Target, a PqqD family protein from Deinococcus: MWTADPDVLITDLQDELVLMHARSAQMYRLNDVARTIWQHLPASQETLLQALLTQYEVSPEQAGADLDRLLNELSRLEMVRRT

Starting nanobody, numbered sequentially along the chain: QVQLQESGGGLVQAGGSLRLSCAASGSTSNISRMGWYRQAPGKLRELVAAISSSGILDYADSVKGRFTISRDNAKNTVYLQMNSLKAEDTAVYYCNATVTPGDISWDYWGQGTQVTVSS

Co-folded model of the target and the binder:
């Protein structure tokens, strides 16, 4: 189960989602794929994978690898937490 | 970690020219865009010119035809050639680099270099 960190501040700019950790001045911009994942939180990794497969023309294998990479990066940036 | 070092600012008469340089160092492999923003006293920071890693150019309307951005990929350096300078171009010019390793992007900024255009 993946959840958004409660200290993340959000600004939606229509073409991208901007995240900022309350403890940091650094802003992070999410592209359309990352926005889709973020907007499905909280969710299991399986649910997030199905969201990608429903919205994009991509193989399950590729979507799984891309999702793993994205979740690890968001976690490293302290934007999400795994429960 | 990306560090940006600007150079080339200074005082110049109206109608004159300056060339700004910005060298990027550190973890530069994921830089997707570099460019220049400027901020005059009492005004918001605004885009001047940017070049993507694929060569896509972006210019503010106020500088089109007068300013040219170029990139030396081997040196991770961008240049801003500023011609036909006007008093309105007076500002602190900041180098910017956007890092995009995947689906997330963020920015690094230089310390700024003053450009002053006298009449």
């Amino acid at each position: 189960m993946w959840t958004a960190d409660p200290d993340v501040l959000i600004t939606d700019l229509q073409d991208e989602l901007v995240l900022m950790h309350a403890r940091s001045a650094q802003m992070y911009r999410l592209n359309d794929v990352a926005r889709t994942i973020w907007q499905h939180l909280p969710a299991s990794q399986e649910t997030l994978l199905q969201a990608l497969l429903t919205q994009y023309e991509v193989s399950p294998e590729q979507a799984g690898a891309d999702l793993d990479r994205l979740l690890n990066e968001l976690s490293r940036l302290e934007m999400v937490r795994r429960t | 970690q990306v560090q940006l070092q600007e150079s080339g600012g200074g005082l110049v008469q109206a109608g004159g020219s300056l060339r700004l340089s910005c060298a990027a160092s550190g973890s530069t492999s994921n830089i997707s865009r570099m460019g220049w923003y400027r901020q005059a006293p009492g005004k918001l920071r605004e885009l001047v010119a940017a070049i993507s890693s694929s060569g896509i150019l972006d210019y503010a309307d106020s500088v089109k035809g007068r300013f040219t951005i170029s990139r030396d990929n081997a040196k991770n350096t961008v240049y801003l050639q500023m011609n036909s300078l006007k008093a309105e171009d007076t500002a602190v010019y900041y180098c910017n680099a956007t890092v995009t390793p995947g689906d997330i992007s963020w920015d690094y900024w230089g310390q700024g270099t003053q450009v002053t255009v006298s009449s």

All structures and binding outcomes described here are computed predictions rather than measurements.

## Trial 1: Position 101

What does Pro101Arg, in the binder's CDR3 loop, do to predicted binding?

Result: It brings a predicted gain and becomes the template, the design on which further swaps are made. Proline only grazes the target's helical Glu73, whereas arginine forms a salt bridge with it. That attraction apparently outweighs the nearby like charge of target Arg76.

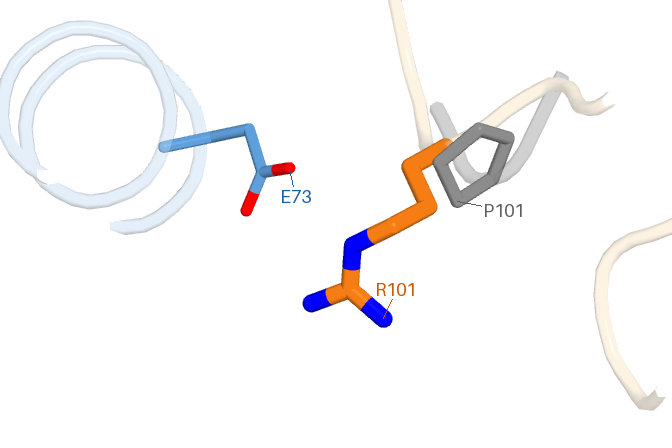
Pro101Arg beside Glu73, with the old side chain gray, the new one orange and target residues blue. In every panel, a dashed line is a polar contact in that particular model; a bond that most other predictions lack is treated as absent in the text.

## Trial 2: Positions 102 and 107

How does the template respond to two hydrophobic CDR3 swaps, Gly102Leu + Asp107Phe?

Result: Predicted binding is greatly reduced, and the template stays. Gly102 lightly touches target Asn31, while Asp107 makes a salt bridge with target Arg29 and a backbone hydrogen bond to Gln26. The variant cannot be placed reliably. Lost charge pairing or added bulk at 102 could be responsible.

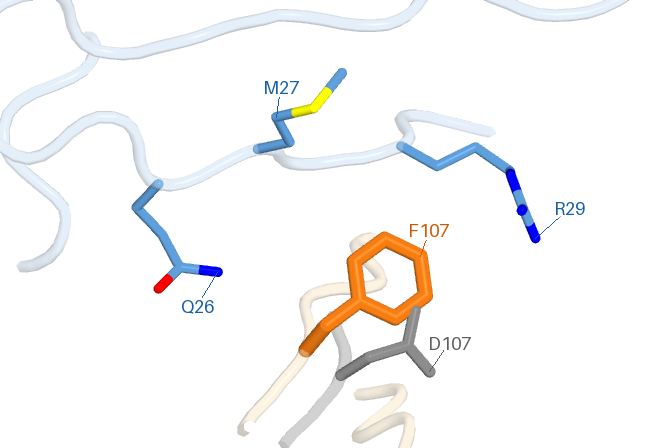
Asp107Phe with target Gln26, Met27 and Arg29.

## Trial 3: Along CDR3

What follows from Thr98Pro + Gly102Ala + Ser105Gln + Asp107Ile?

Result: The set is predicted to be highly deleterious and is dropped. In the template, Thr98 and Gly102 make only glancing contacts, but Ser105 pairs backbone to backbone with target Arg29. No dependable binding arrangement emerges for the variant. Isoleucine cannot keep Asp107's salt bridge, and proline may distort the loop's base, though no swap is isolated.

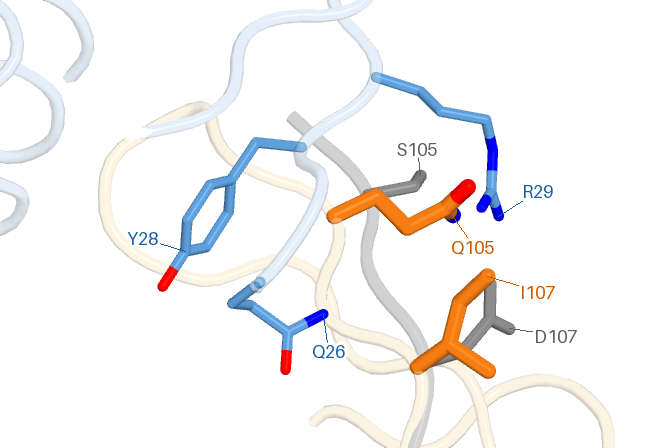
Asp107Ile + Ser105Gln laid onto the template's pose, with target Gln26, Tyr28 and Arg29.

## Trial 4: Position 105

Does Ser105Phe alone help or hurt?

Result: It causes a large predicted loss, so serine stays. Serine's backbone hydrogen-bonds to that of Arg29 in a target strand, and with phenylalanine the model finds no convincing complex. A bulky ring may not fit where the backbones approach so closely.

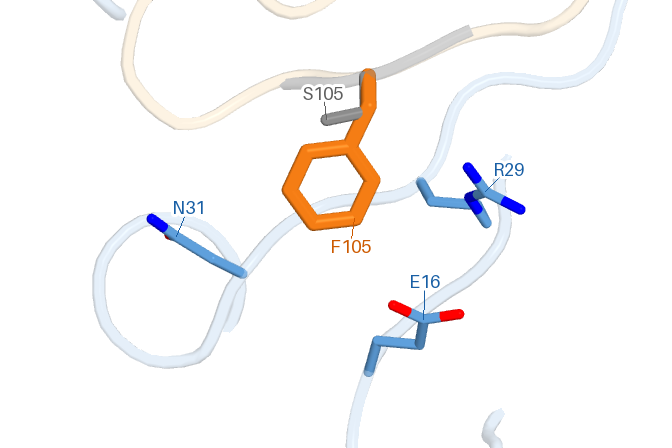
Ser105Phe with target Glu16, Arg29 and Asn31.

## Trial 5: Positions 102 and 107

What happens with the polar pair Gly102Gln + Asp107Glu?

Result: By the model, this variant is far less likely to bind, and it is set aside. Glu107 keeps aspartate's bonds to target Gln26 and Arg29, and Gln102 now rests against target Arg69 and Leu70. However, binder Asp103 loses a hydrogen bond to target Asn31 and its packing against Asn31 and Val33. It instead bonds to the Val33 backbone and lies near the target's like-charged Asp32. This rearrangement may explain the loss.

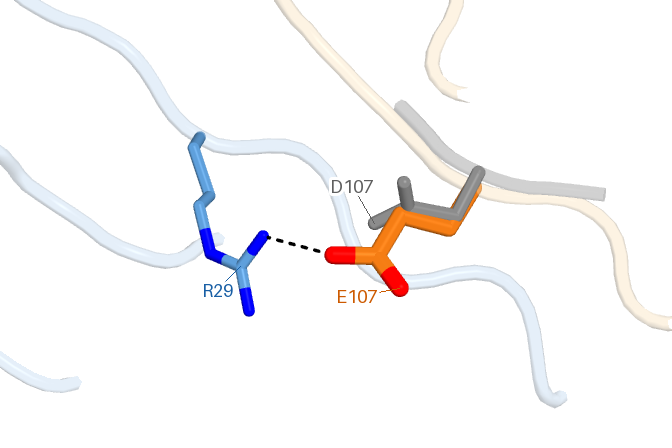
Asp107Glu with target Arg29.

## Trial 6: Positions 103 and 108

How does Asp103His + Tyr108Arg, also in CDR3, fare?

Result: Predicted binding is improved, and both swaps enter the template. His103 retains aspartate's contacts with target Asn31 and Val33, adds a hydrogen bond to Asp66, and nestles against Ala34, Asp66 and Leu70. A ring that can donate hydrogen bonds plausibly suits this partly acidic, partly nonpolar patch. Arg108 hydrogen-bonds to target Gln26, where tyrosine has no lasting contact. Either swap or both may supply the gain.

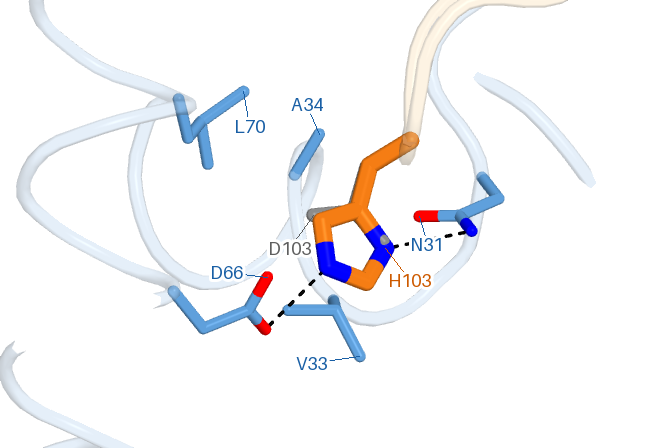
Asp103His with target Asn31, Val33, Ala34, Asp66 and Leu70.

## Trial 7: Positions 105 and 107

What is the effect of adding positive charge through Ser105Arg + Asp107Lys?

Result: The pair is predicted to be severely damaging and is not kept. Both original residues engage target Arg29, through backbone pairing and a salt bridge respectively. The variant has no trustworthy placement, but repulsion between the new side chains and Arg29 is a reasonable inference.

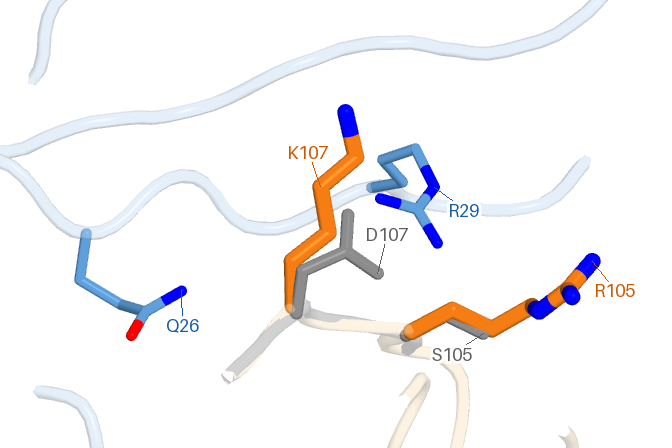
Asp107Lys + Ser105Arg laid onto the template's pose, with target Gln26 and Arg29.

## Trial 8: Position 105

What if Ser105Gly removes the side chain altogether?

Result: Predicted binding is sharply reduced, and serine remains. Glycine could in principle keep the backbone bond to target Arg29, yet no reliable complex is found. Its flexibility may loosen the paired segment. Together with Ser105Phe, this suggests a need for a residue that is small but less flexible than glycine.

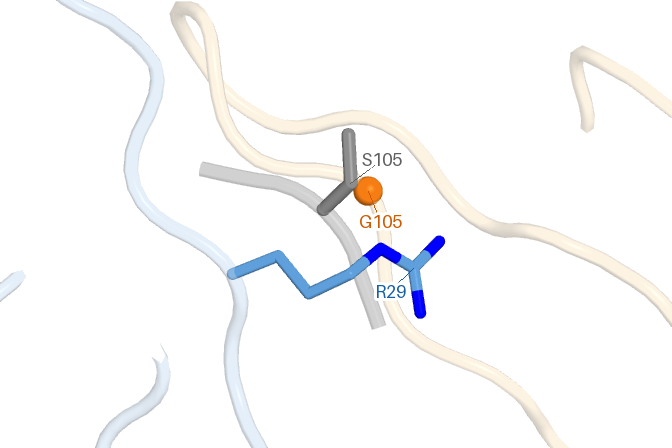
Ser105Gly laid onto the template's pose, with target Arg29.

## Trial 9: Position 54

What does Ser54Gly do in the binder's CDR2?

Result: The swap is predicted to be neutral, and the template keeps serine. Neither residue makes a persistent contact with the target, which probably explains why so little changes.

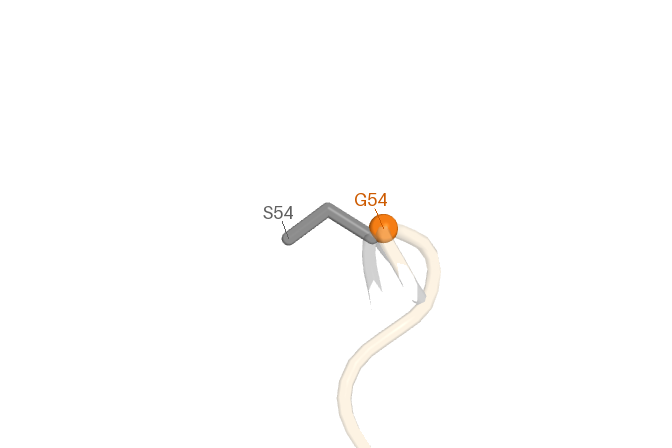
Ser54Gly, with no target residue close enough to draw.

## Trial 10: Positions 104 and 105

How do the acidic CDR3 swaps Ile104Glu + Ser105Asp compare with the template?

Result: A large predicted loss rules them out. Ile104 sits in a mostly hydrophobic target patch that includes Tyr28, Leu30, Leu70, Leu74 and Leu77, alongside Glu73. The variant's position is uncertain, but burying a carboxylate there would probably be costly. Replacing the sensitive Ser105, paired with target Arg29, may also contribute.

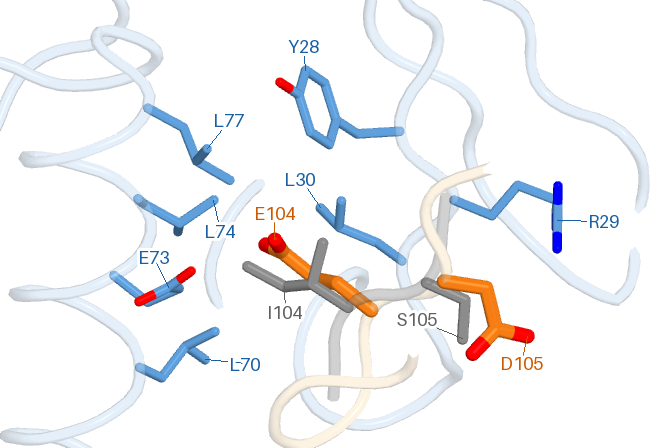
Ile104Glu + Ser105Asp laid onto the template's pose, with target Tyr28, Arg29, Leu30, Leu70, Glu73, Leu74 and Leu77.

## Trial 11: Mid-CDR3

Where does Gly102Asn + His103Tyr + Trp106Asn + Asp107Tyr lead?

Result: The model makes this variant much less likely to bind, so the template stands. The swaps replace the histidine bonded to target Asn31 and Asp66, the tryptophan lying against Gln26 and Tyr28, and the aspartate paired with Arg29. With so much altered and no credible complex, the cause cannot be narrowed down.

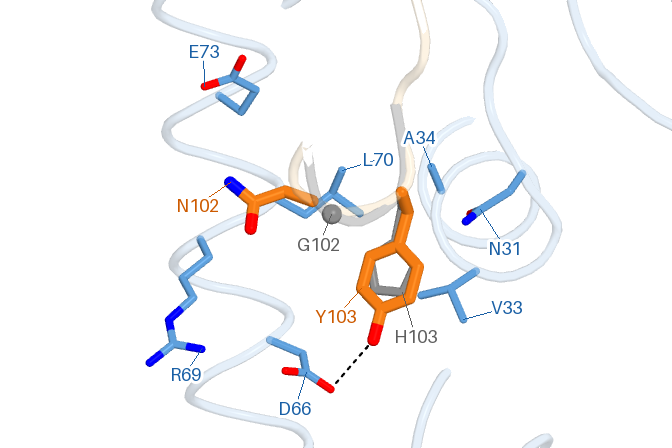
His103Tyr + Gly102Asn with target Asn31, Val33, Ala34, Asp66, Arg69, Leu70 and Glu73.

## Trial 12: Across CDR3

What comes of Arg101Gln + Ile104Leu + Asp107Leu + Arg108Thr?

Result: The combination is predicted to be strongly deleterious and is discarded. The salt bridges to target Glu73 and Arg29 disappear, as does Arg108's hydrogen bond to target Gln26. Of isoleucine's broad patch, Leu104 retains only target Leu74, hinting that shape matters as well as hydrophobicity. Leu107 gains packing against target Val18, Met27 and Arg29 and a backbone bond to Met27, but these and other new contacts apparently cannot compensate.

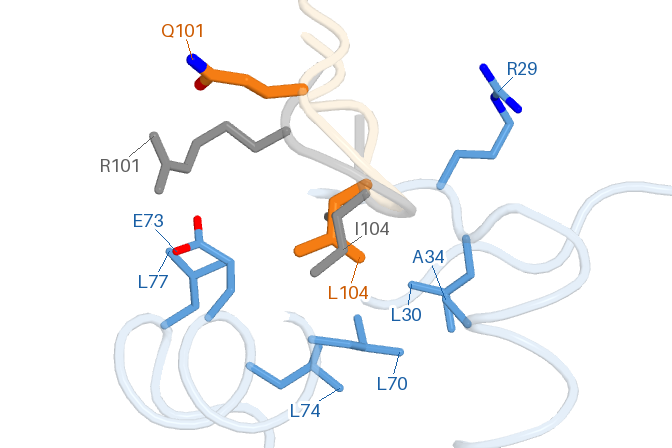
Ile104Leu + Arg101Gln with target Arg29, Leu30, Ala34, Leu70, Glu73, Leu74 and Leu77.

## Trial 13: CDR1, CDR2 and CDR3

How does Met34Arg + Ser52Thr + Arg101Val + Gly102Pro fare?

Result: The set is predicted to be beneficial and becomes the template. Binder positions 34 in CDR1 and 52 in CDR2 have no stable target contact before or after. Val101 still leans on target Glu73, giving up the salt bridge but also the like charge near Arg76. Pro102 brushes target Leu70 instead of Asn31 and may stiffen the loop.

Elsewhere, binder Gln1 and Ser105 gain hydrogen bonds to target Tyr28 and Arg29 respectively. Trp106 trades target Gln26 for Leu77, and His103 loses touch with target Ala34. No single swap can be credited.

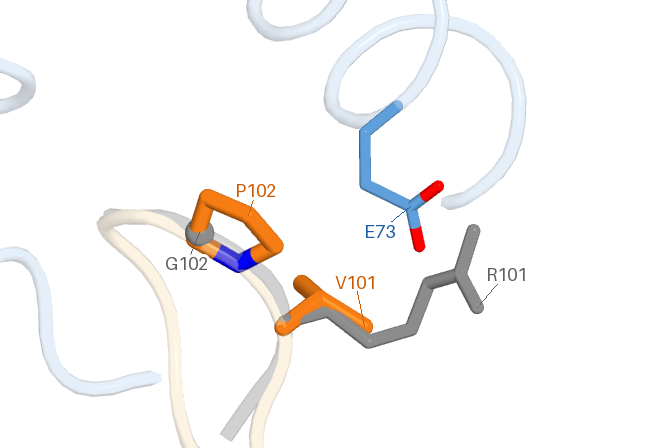
Arg101Val + Gly102Pro with target Glu73.

## Trial 14: Positions 106 and 108

Does Trp106Lys + Arg108Leu in CDR3 help or hurt?

Result: Predicted binding is heavily reduced, and neither swap is kept. The model cannot settle on a complex. Lysine is probably a poor substitute for an aromatic ring against target Tyr28 and Leu77, and leucine's side chain cannot hydrogen-bond to Gln26 as arginine can.

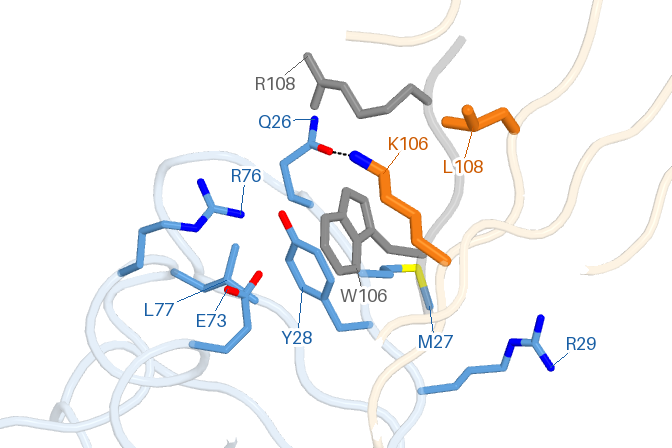
Trp106Lys + Arg108Leu with target residues including Gln26, Tyr28 and Leu77.

## Trial 15: Positions 101 and 107

What does Val101Ile + Asp107Gly do?

Result: It gives a large predicted loss, leaving the template as it is. Isoleucine only slightly enlarges the side chain touching target Glu73, while glycine removes the salt bridge to Arg29 and adds flexibility. The latter seems the likelier cause, though the swaps are not separated and the variant's placement is unreliable.

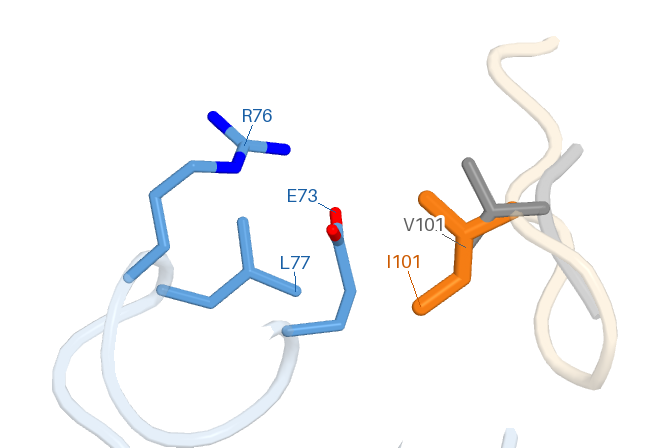
Val101Ile laid onto the template's pose, with target Glu73, Arg76 and Leu77.

## Trial 16: Position 102

How does the template respond to Pro102Trp?

Result: The swap is predicted to be very damaging, so proline stays. Where proline just skims target Leu70, tryptophan lies against Asp66 and Arg69. Despite some added packing nearby, binder His103 loses contact with target Leu70, and Gln1 and Ser105 lose their recently gained hydrogen bonds. The large ring, or the loss of proline's rigidity, may shift the loop.

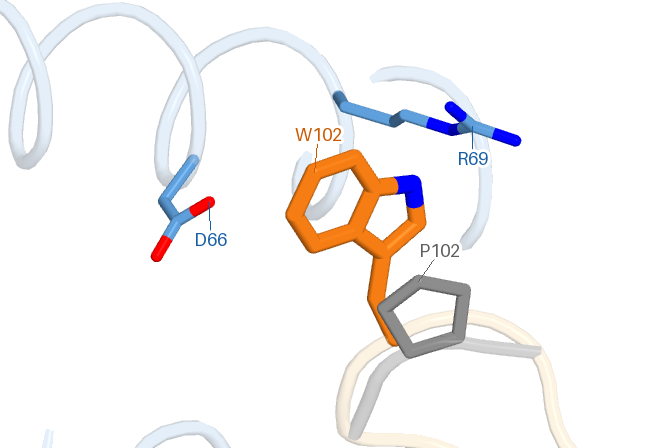
Pro102Trp with target Asp66 and Arg69.

## The resulting design

The best design is the template from trial 13, with a large predicted gain over the start. It carries Met34Arg + Ser52Thr + Pro101Val + Gly102Pro + Asp103His + Tyr108Arg.

Final sequence: QVQLQESGGGLVQAGGSLRLSCAASGSTSNISRRGWYRQAPGKLRELVAAITSSGILDYADSVKGRFTISRDNAKNTVYLQMNSLKAEDTAVYYCNATVTVPHISWDRWGQGTQVTVSS

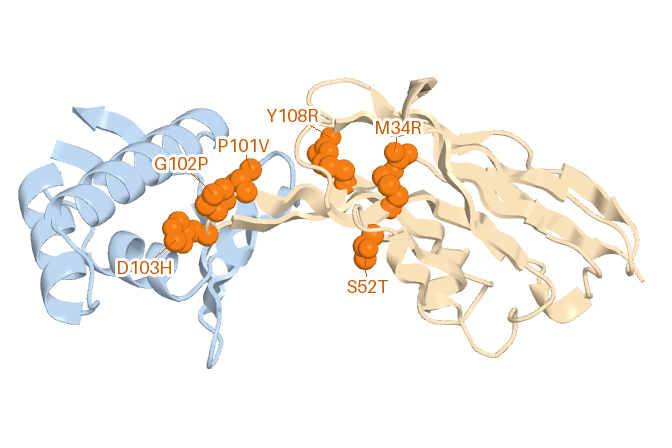
The final complex, with the target pale blue, the binder pale orange and side chains that differ from the start as orange spheres.

## What this target wants

The predictions favor a CDR3 that pairs its backbone with target Arg29 and Asn31 while covering the neighboring helices. Binder Ile104 and Trp106 supply hydrophobic bulk against target Tyr28 and the helical leucines, with a small serine between them at 105. Polar anchors flank this core: histidine at 103 for target Asn31 and Asp66, aspartate at 107 for Arg29, and arginine at 108 for Gln26. Binder position 101 accepts arginine or, in the final combination, valine, while 102 does best with glycine or proline.

The predictions most directly disfavor phenylalanine or glycine at 105 and tryptophan at 102. Combined swaps also suggest avoiding positive charge near target Arg29, loss of the acid at 107, a charged or reshaped side chain at 104, and removal of the aromatic ring at 106.